# Editing a minibinder against Psychrobacter cysteine desulfurase

The target was cysteine desulfurase from Psychrobacter, possibly just one domain of it.

Target sequence: MGNVTNLDDEKWMKQIWNWADKAYIDESIIPRELKKLLELKEINISHNDDIKNIPESIGNLKNLERFILVGTNVKKLPNSIGHLVNLKFLYISYVEKLTDFPESIGNLKNLEHLS

Starting binder sequence: MSFLEVVKEFDKKNPGLSSVEEAREWLTEQFAKMKPKSEEEIERNEKNIKILLDVYENIKALNQ

Computed backbone of the complex, before any changes:
Amino acid sequence: MGNVTNLDDEKWMKQIWNWADKAYIDESIIPRELKKLLELKEINISHNDDIKNIPESIGNLKNLERFILVGTNVKKLPNSIGHLVNLKFLYISYVEKLTDFPESIGNLKNLEHLS
Amino acid sequence: MSFLEVVKEFDKKNPGLSSVEEAREWLTEQFAKMKPKSEEEIERNEKNIKILLDVYENIKALNQ
């Protein structure tokens, strides 16, 4: 369990929450409470046309195991995705604007599926 | 064939590949089938192949 104890945590949290608000991502998917956000193991933001990017601050979600962004308008994955050391599943089907990966994907030692 | 189709098919193919060399050969063939038309596209494909081989090696390490 992670704790929020400094200004750096405040900055990355606000970036995620601002992104979620702009993309109309419900609280059940991206909690607006820090403790719940830090404990998050799955994000499913599939079939959301308002999602055009993933913020670099996503890499702070260290407990994330499943990241599902099927059918979004994302053009590139953030370099910080390689910080998601517990990520087991990255599901990107039908993200038709995506043409390449950041090199940091190779850092995902626990990744079981990339599909 | 598109980039994402190669990724999806590679995920399915991965368990049946016996070596990094075999994986590289398969991936190279798939990206060639996309008929890249520019130096930028060719370079992007080469980078993607390297990254997918890193993923292949990570998955194999988990299974050993």

All structures and effects on binding below are computed, not measured, and reflect how a structure prediction model judged each interface.

## 1. N48G

The binder's N48, on helix 3, hydrogen-bonded to the backbone of target T99 and F101 and rested against D100. With glycine there, the mutant scored far below the starting design, which remained the working design.

The model could not place it reliably on the target. Glycine has no side chain to make those bonds and also tends to loosen a helix, so both effects may have contributed.

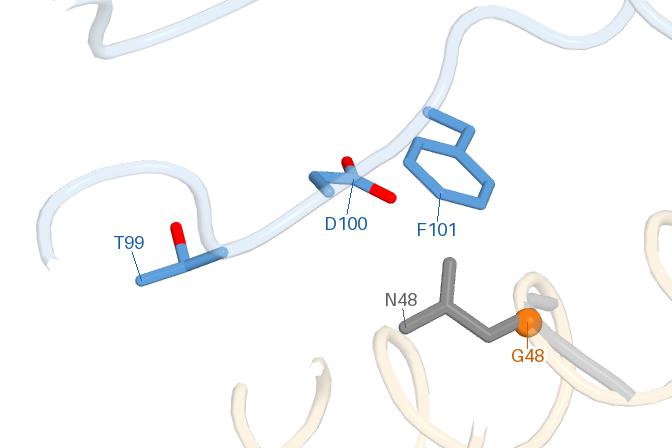
N48G beside target T99, D100 and F101, with the old side chain gray, the new one orange and target residues blue, as in all close-ups. Each close-up shows one of several predicted models, with close polar atoms joined by dashes; the text counts only contacts that most of the models share.

## 2. F3L

On binder helix 1, F3 lay against the target loop from L98 to F101. Predicted binding was weaker with leucine, and F3 stayed.

L3 no longer reached target L98. Binder V7 gained target S115, but D11 lost its packing against H113 to S115. The smaller side chain probably covered the loop less fully than the aromatic ring.

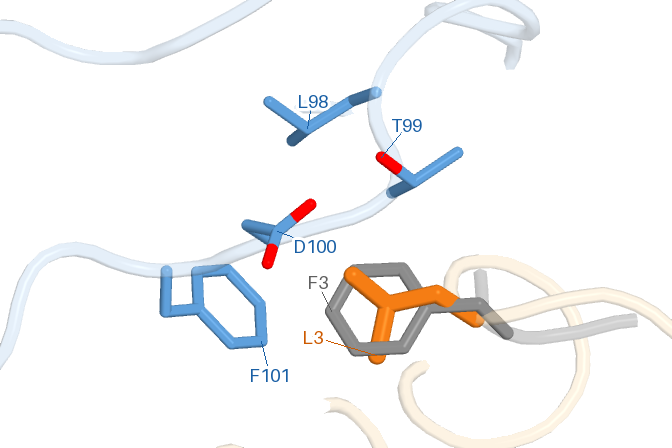
F3L with target L98, T99, D100 and F101.

## 3. D11H

Binder D11, on helix 1, hydrogen-bonded to target H113 and touched the strand from H113 to S115. The histidine mutant was less likely to bind, by the model, and was dropped.

H11 kept the bond and contact with H113 but lost L114 and S115, while binder L4 left target Y94. A compact carboxylate may fit this strand better than a ring.

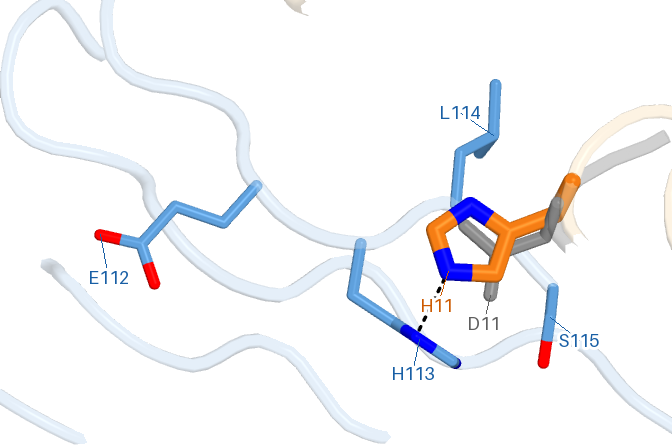
D11H with target E112, H113, L114 and S115.

## 4. D54T

Binder D54, on helix 3, only grazed target G106. The threonine mutant scored above the working design and replaced it.

T54 settled against G106, although binder L4 lost target Y94. Glycine leaves the target's backbone exposed, and a small, neutral side chain probably lies there more easily than a charge that prefers water.

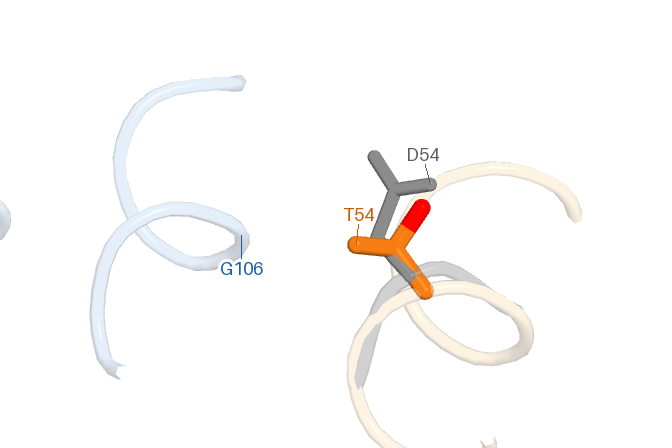
D54T with target G106.

## 5. F3P and N58D

Binder F3 covered target L98 to F101, while N58, on helix 3, hydrogen-bonded to K109 and the G106 backbone. Together the edits made predicted binding far weaker, and neither was kept.

No dependable complex emerged. Proline removes the aromatic surface, and aspartate cannot donate a hydrogen bond to a backbone carbonyl as asparagine can. Either could have been responsible.

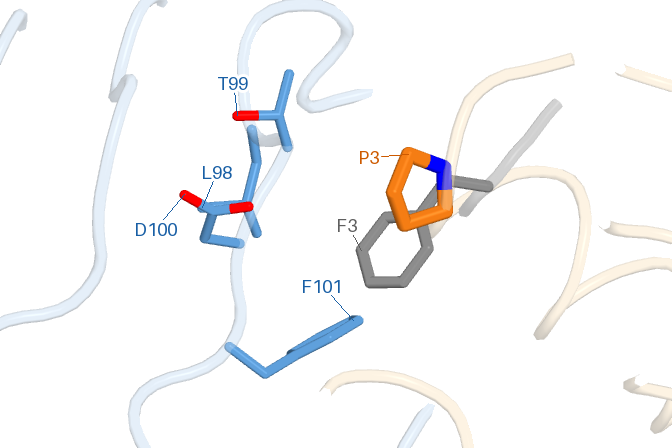
F3P with target L98, T99, D100 and F101.

## 6. K8F and K47T

Binder K8, on helix 1, brushed target S93, Y94 and S115, and K47, on helix 3, leaned against E103. This mutant scored below the working design and was set aside.

F8 only skimmed S93 and S115, T47 made no lasting contact, and binder D11 lost a bond to the target's L114 backbone. Removing a positive charge beside E103 may have hurt, though that edit was not tested alone.

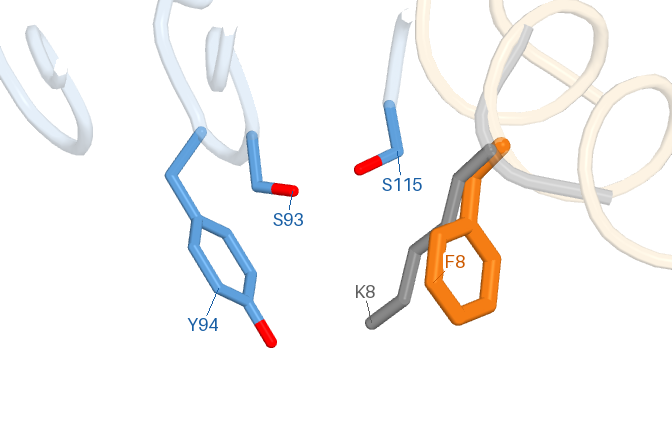
K8F with target S93, Y94 and S115.

## 7. K8Y and G16K

Binder K8 again had only glancing contact with target S93, Y94 and S115, and G16, on helix 1, had no steady partner. The model judged this mutant more likely to bind, so both edits were carried forward.

Y8 just brushed S115 and K16 stayed off the target, so contacts do not explain the gain. Lysine suits a helix better than glycine and might have steadied the binder.

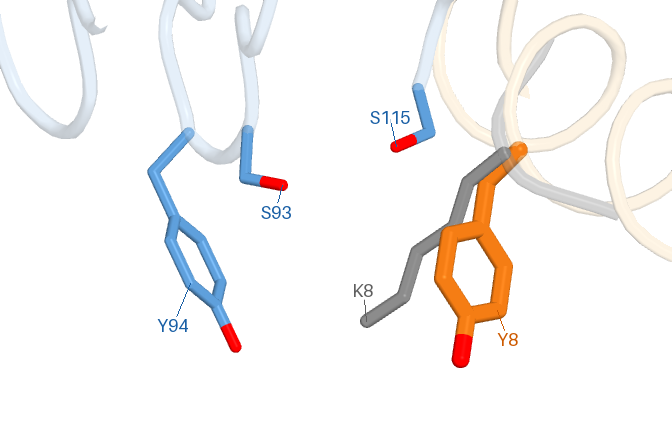
K8Y with target S93, Y94 and S115.

## 8. F3L

In the updated working design, binder F3 still spanned target L98 to F101. Leucine again scored below phenylalanine and was not kept.

L3 missed L98, and binder D11 lost its packing against target H113 and L114 and its bond to the L114 backbone. The repeated pattern suggests that the fit at position 3 affected how helix 1 sat two turns away.

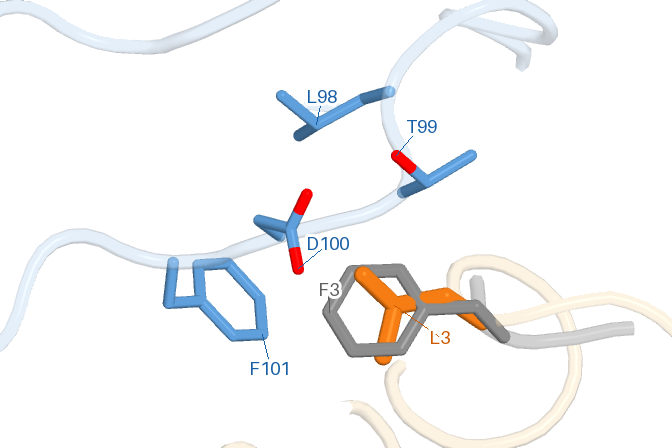
F3L with target L98, T99, D100 and F101.

## 9. L52Y

Binder L52, on helix 3, touched target F101. Tyrosine left predicted binding far weaker, so leucine stayed.

Y52 reached both F101 and L114, binder R44 formed a salt bridge with target D100, and V55 met I105. However, binder V7 lost target L114 and D11 lost H113, hydrogen bond included. The bulky ring probably crowded helix 1 off the strand, at a cost the new contacts could not repay.

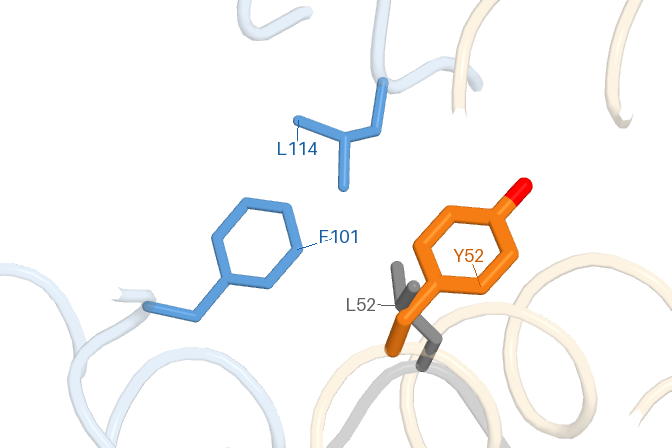
L52Y with target F101 and L114.

## 10. R44D and V55A

On binder helix 3, R44 rested against target T99 and D100, and V55 against L114. The mutant was far less likely to bind, by the model, and was discarded.

Its position on the target was uncertain. Aspartate would put a negative charge near D100, and alanine would cover less of the hydrophobic L114, but their effects could not be separated.

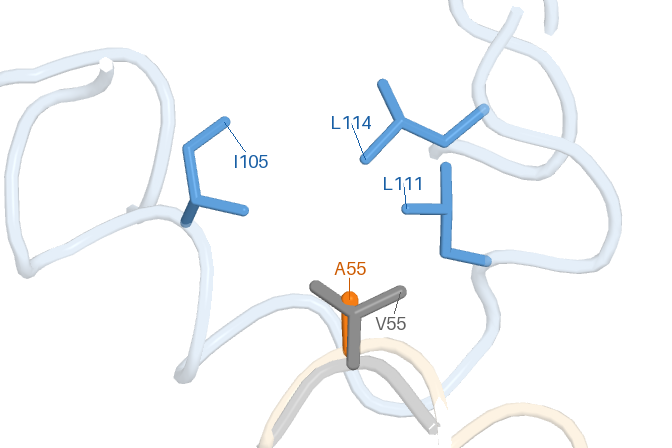
V55A with target I105, L111 and L114.

## 11. L4T and L62V

Binder L4, on helix 1, touched target I92 and V95, while L62, near the end of helix 3, touched N110. The pair scored above the working design and became part of it.

T4 kept both partners and added L98, and V62 held N110. Binder V55 gained target I105, and Y56 touched L114 and bonded to its backbone. Binder D11 lost that backbone bond and its packing against H113 and L114. Threonine's short, branched side chain may suit the hydrophobic patch, though neither edit can take the credit alone.

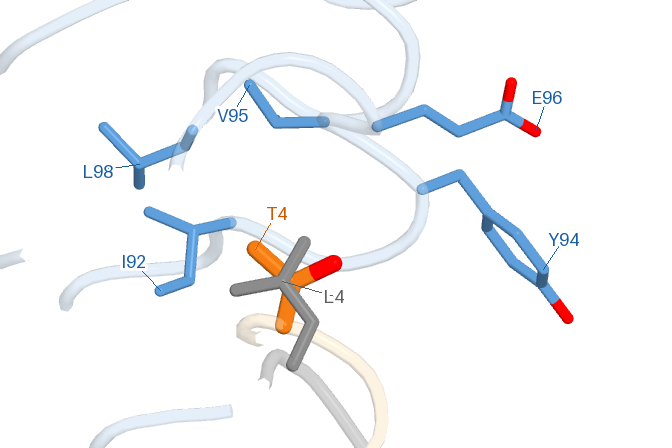
L4T with target I92, Y94, V95, E96 and L98.

## 12. F3L and V6I

Binder F3 lay along target L98 to F101, and V6, also on helix 1, had no regular target contact. Predicted binding was essentially unchanged, and the working design stayed as it was.

This time L3 reached the whole stretch, including L98. I6 remained off the target, and binder N48 lost contact with target D100. Leucine thus seemed tolerable when L98 stayed covered, perhaps helped by T4 or I6.

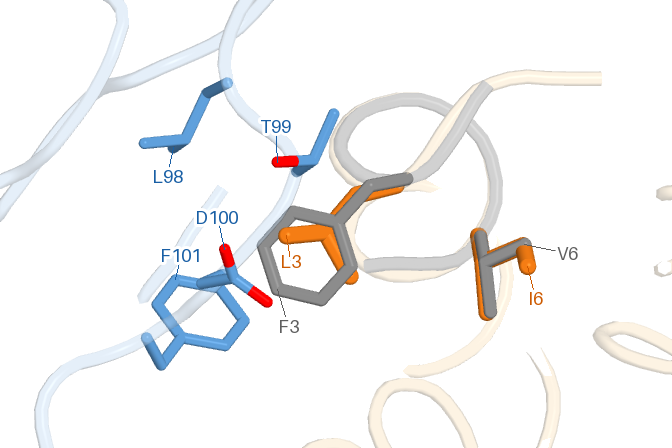
F3L and V6I with target L98, T99, D100 and F101.

## 13. Y8K

Binder Y8 made only light contact with target S93 and S115. Restoring lysine scored about level with the working design, which kept Y8.

K8 was similarly peripheral, grazing S93 and Y94. This hints that G16K mattered more than K8Y in mutant 7, although the surrounding sequence had since changed.

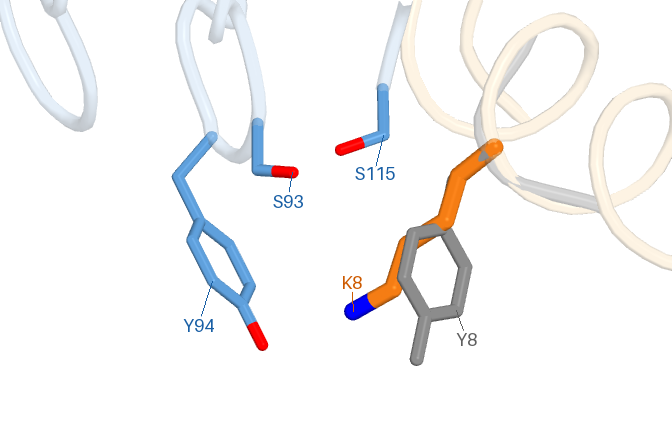
Y8K with target S93, Y94 and S115.

## 14. N14Q and V62L

Binder N14, on helix 1, had no persistent target partner, and V62 touched target N110. Predicted binding grew stronger, and this mutant became the working design.

Q14 stayed clear of the target, while L62 reached both N110 and E112. Binder D11 regained packing against target H113 and L114, and I51 met I105, as V55 lost I105 and Y56 lost L114. Leucine's reach or glutamine's greater liking for helices may have helped. The result also suggests that valine was not what improved mutant 11.

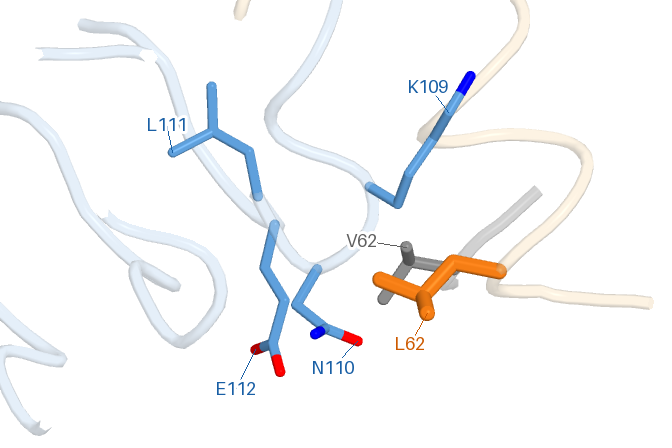
V62L with target K109, N110, L111 and E112.

## 15. R44Y and L52P

Binder R44 lay against target T99 and D100, and L52 against F101. This combination scored far below the working design and went no further.

The model found no convincing way to dock it. Proline in mid-helix breaks backbone hydrogen bonding and could have distorted helix 3, while tyrosine removed a positive charge near D100.

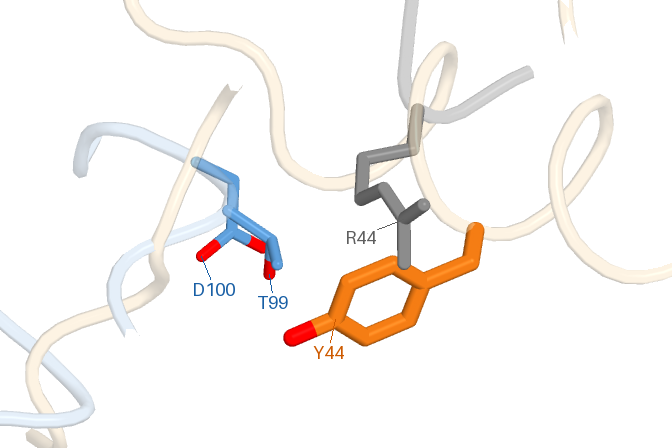
R44Y near target T99 and D100, with the mutant overlaid on the working design's pose.

## 16. D11L and L62A

Binder D11 bonded to target H113 and touched H113 to S115, while L62 contacted N110 and E112. By the model, the mutant was far less likely to bind, and both edits were rejected.

L11 touched only L114, and A62 only E112. The end of helix 3 gained contacts with target K109, L111 and E112, but binder T4, I51 and V55 lost I92, I105 and L114, respectively. Losing the H113 bond and shortening residue 62 may have shifted the binder off these hydrophobic partners.

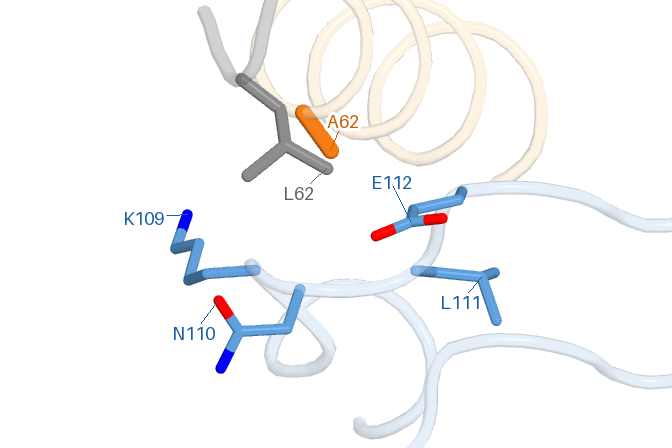
L62A with target K109, N110, L111 and E112.

## 17. F3A and N48Q

Binder F3 covered target L98 to F101, and N48 bonded to the backbone of T99 and F101. Predicted binding became far weaker, so the original residues stayed.

A3 reached only T99, and Q48 kept the F101 bond but not the one to T99. Binder R44 gained a salt bridge with target D100 but left T99, while D11 lost L114 and I51 lost I105. Alanine was probably too small for this loop, and glutamine may have been too long to make both bonds.

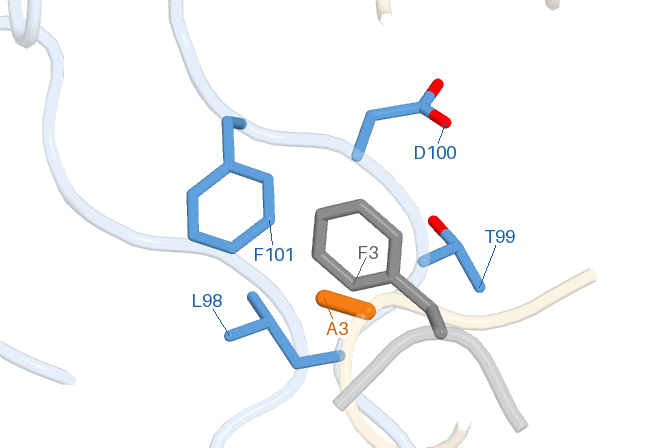
F3A with target L98, T99, D100 and F101.

## 18. T4N and V55P

Binder T4 sat against target I92, V95 and L98, and V55 against L114. The mutant scored far below the working design and was abandoned.

N4 traded its hydrophobic packing for contact with E96 and bonds to the V95 and E96 backbone, while P55 touched L111 to L114. Despite further gains elsewhere, binder V7 lost target F101 and L114, and D11 lost packing against H113. A polar residue 4, a proline kink or both may have displaced helix 1.

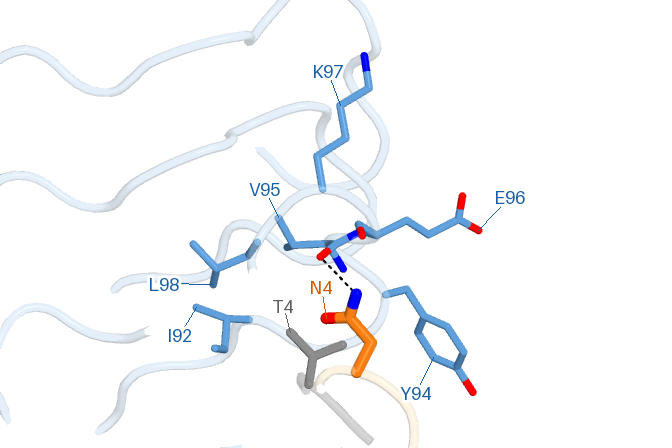
T4N with target I92, Y94, V95, E96, K97 and L98.

## 19. V7F and T54L

Binder V7, on helix 1, nestled among target I92, F101 and L114, and T54 touched G106. The model rated this mutant far less likely to bind, and it was not adopted.

F7 kept I92 and F101 but exchanged L114 for S115, and L54 still touched G106. Binder T4 lost target I92, and I51 lost I105. One or both larger side chains may have propped the surfaces apart.

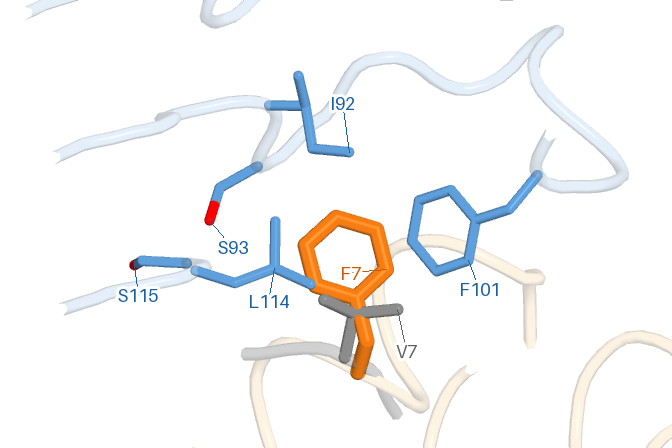
V7F with target I92, S93, F101, L114 and S115.

## What the target wants from a binder

The best design was mutant 14, carrying L4T, K8Y, N14Q, G16K and D54T. It scored far above the starting design, and the model was confident in its interface.

Final binder sequence: MSFTEVVYEFDKKQPKLSSVEEAREWLTEQFAKMKPKSEEEIERNEKNIKILLTVYENIKALNQ

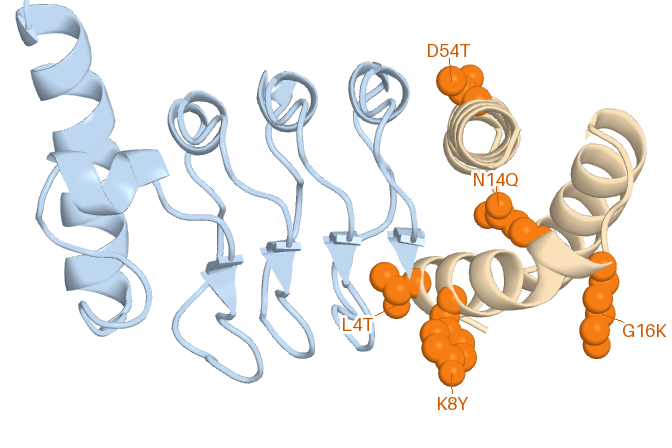
The final complex, with the target pale blue, the binder pale orange and the side chains that differ from the start as orange spheres.

The predictions favor a close hydrophobic fit around target F101 and L114, supplied by binder V7, I51, L52 and V55. Phenylalanine at binder position 3 covered the L98 to F101 loop most consistently, and leucine matched it only in a mutant that kept L98. Threonine suited position 4, against target I92, V95 and L98, and position 54, against G106.

Around this center, they favor well-placed polar groups: binder N48 for the target's T99 and F101 backbone, N58 for G106 and K109, D11 for H113, and R44 near D100. At the end of helix 3, binder I59 and L62 rested against target E112, with L62 also reaching N110. Position 8 accepted tyrosine or lysine, and helix-friendly residues at 14 and 16 may help indirectly.

The predictions argue against glycine at 48, tyrosine at 52 and histidine at 11. On the less certain evidence of paired edits, they also disfavor helix prolines, extra bulk at 7 or 54, alanine at 3, 55 or 62, and a negative charge at 44. New contacts were of little use when they came at the cost of the central fit.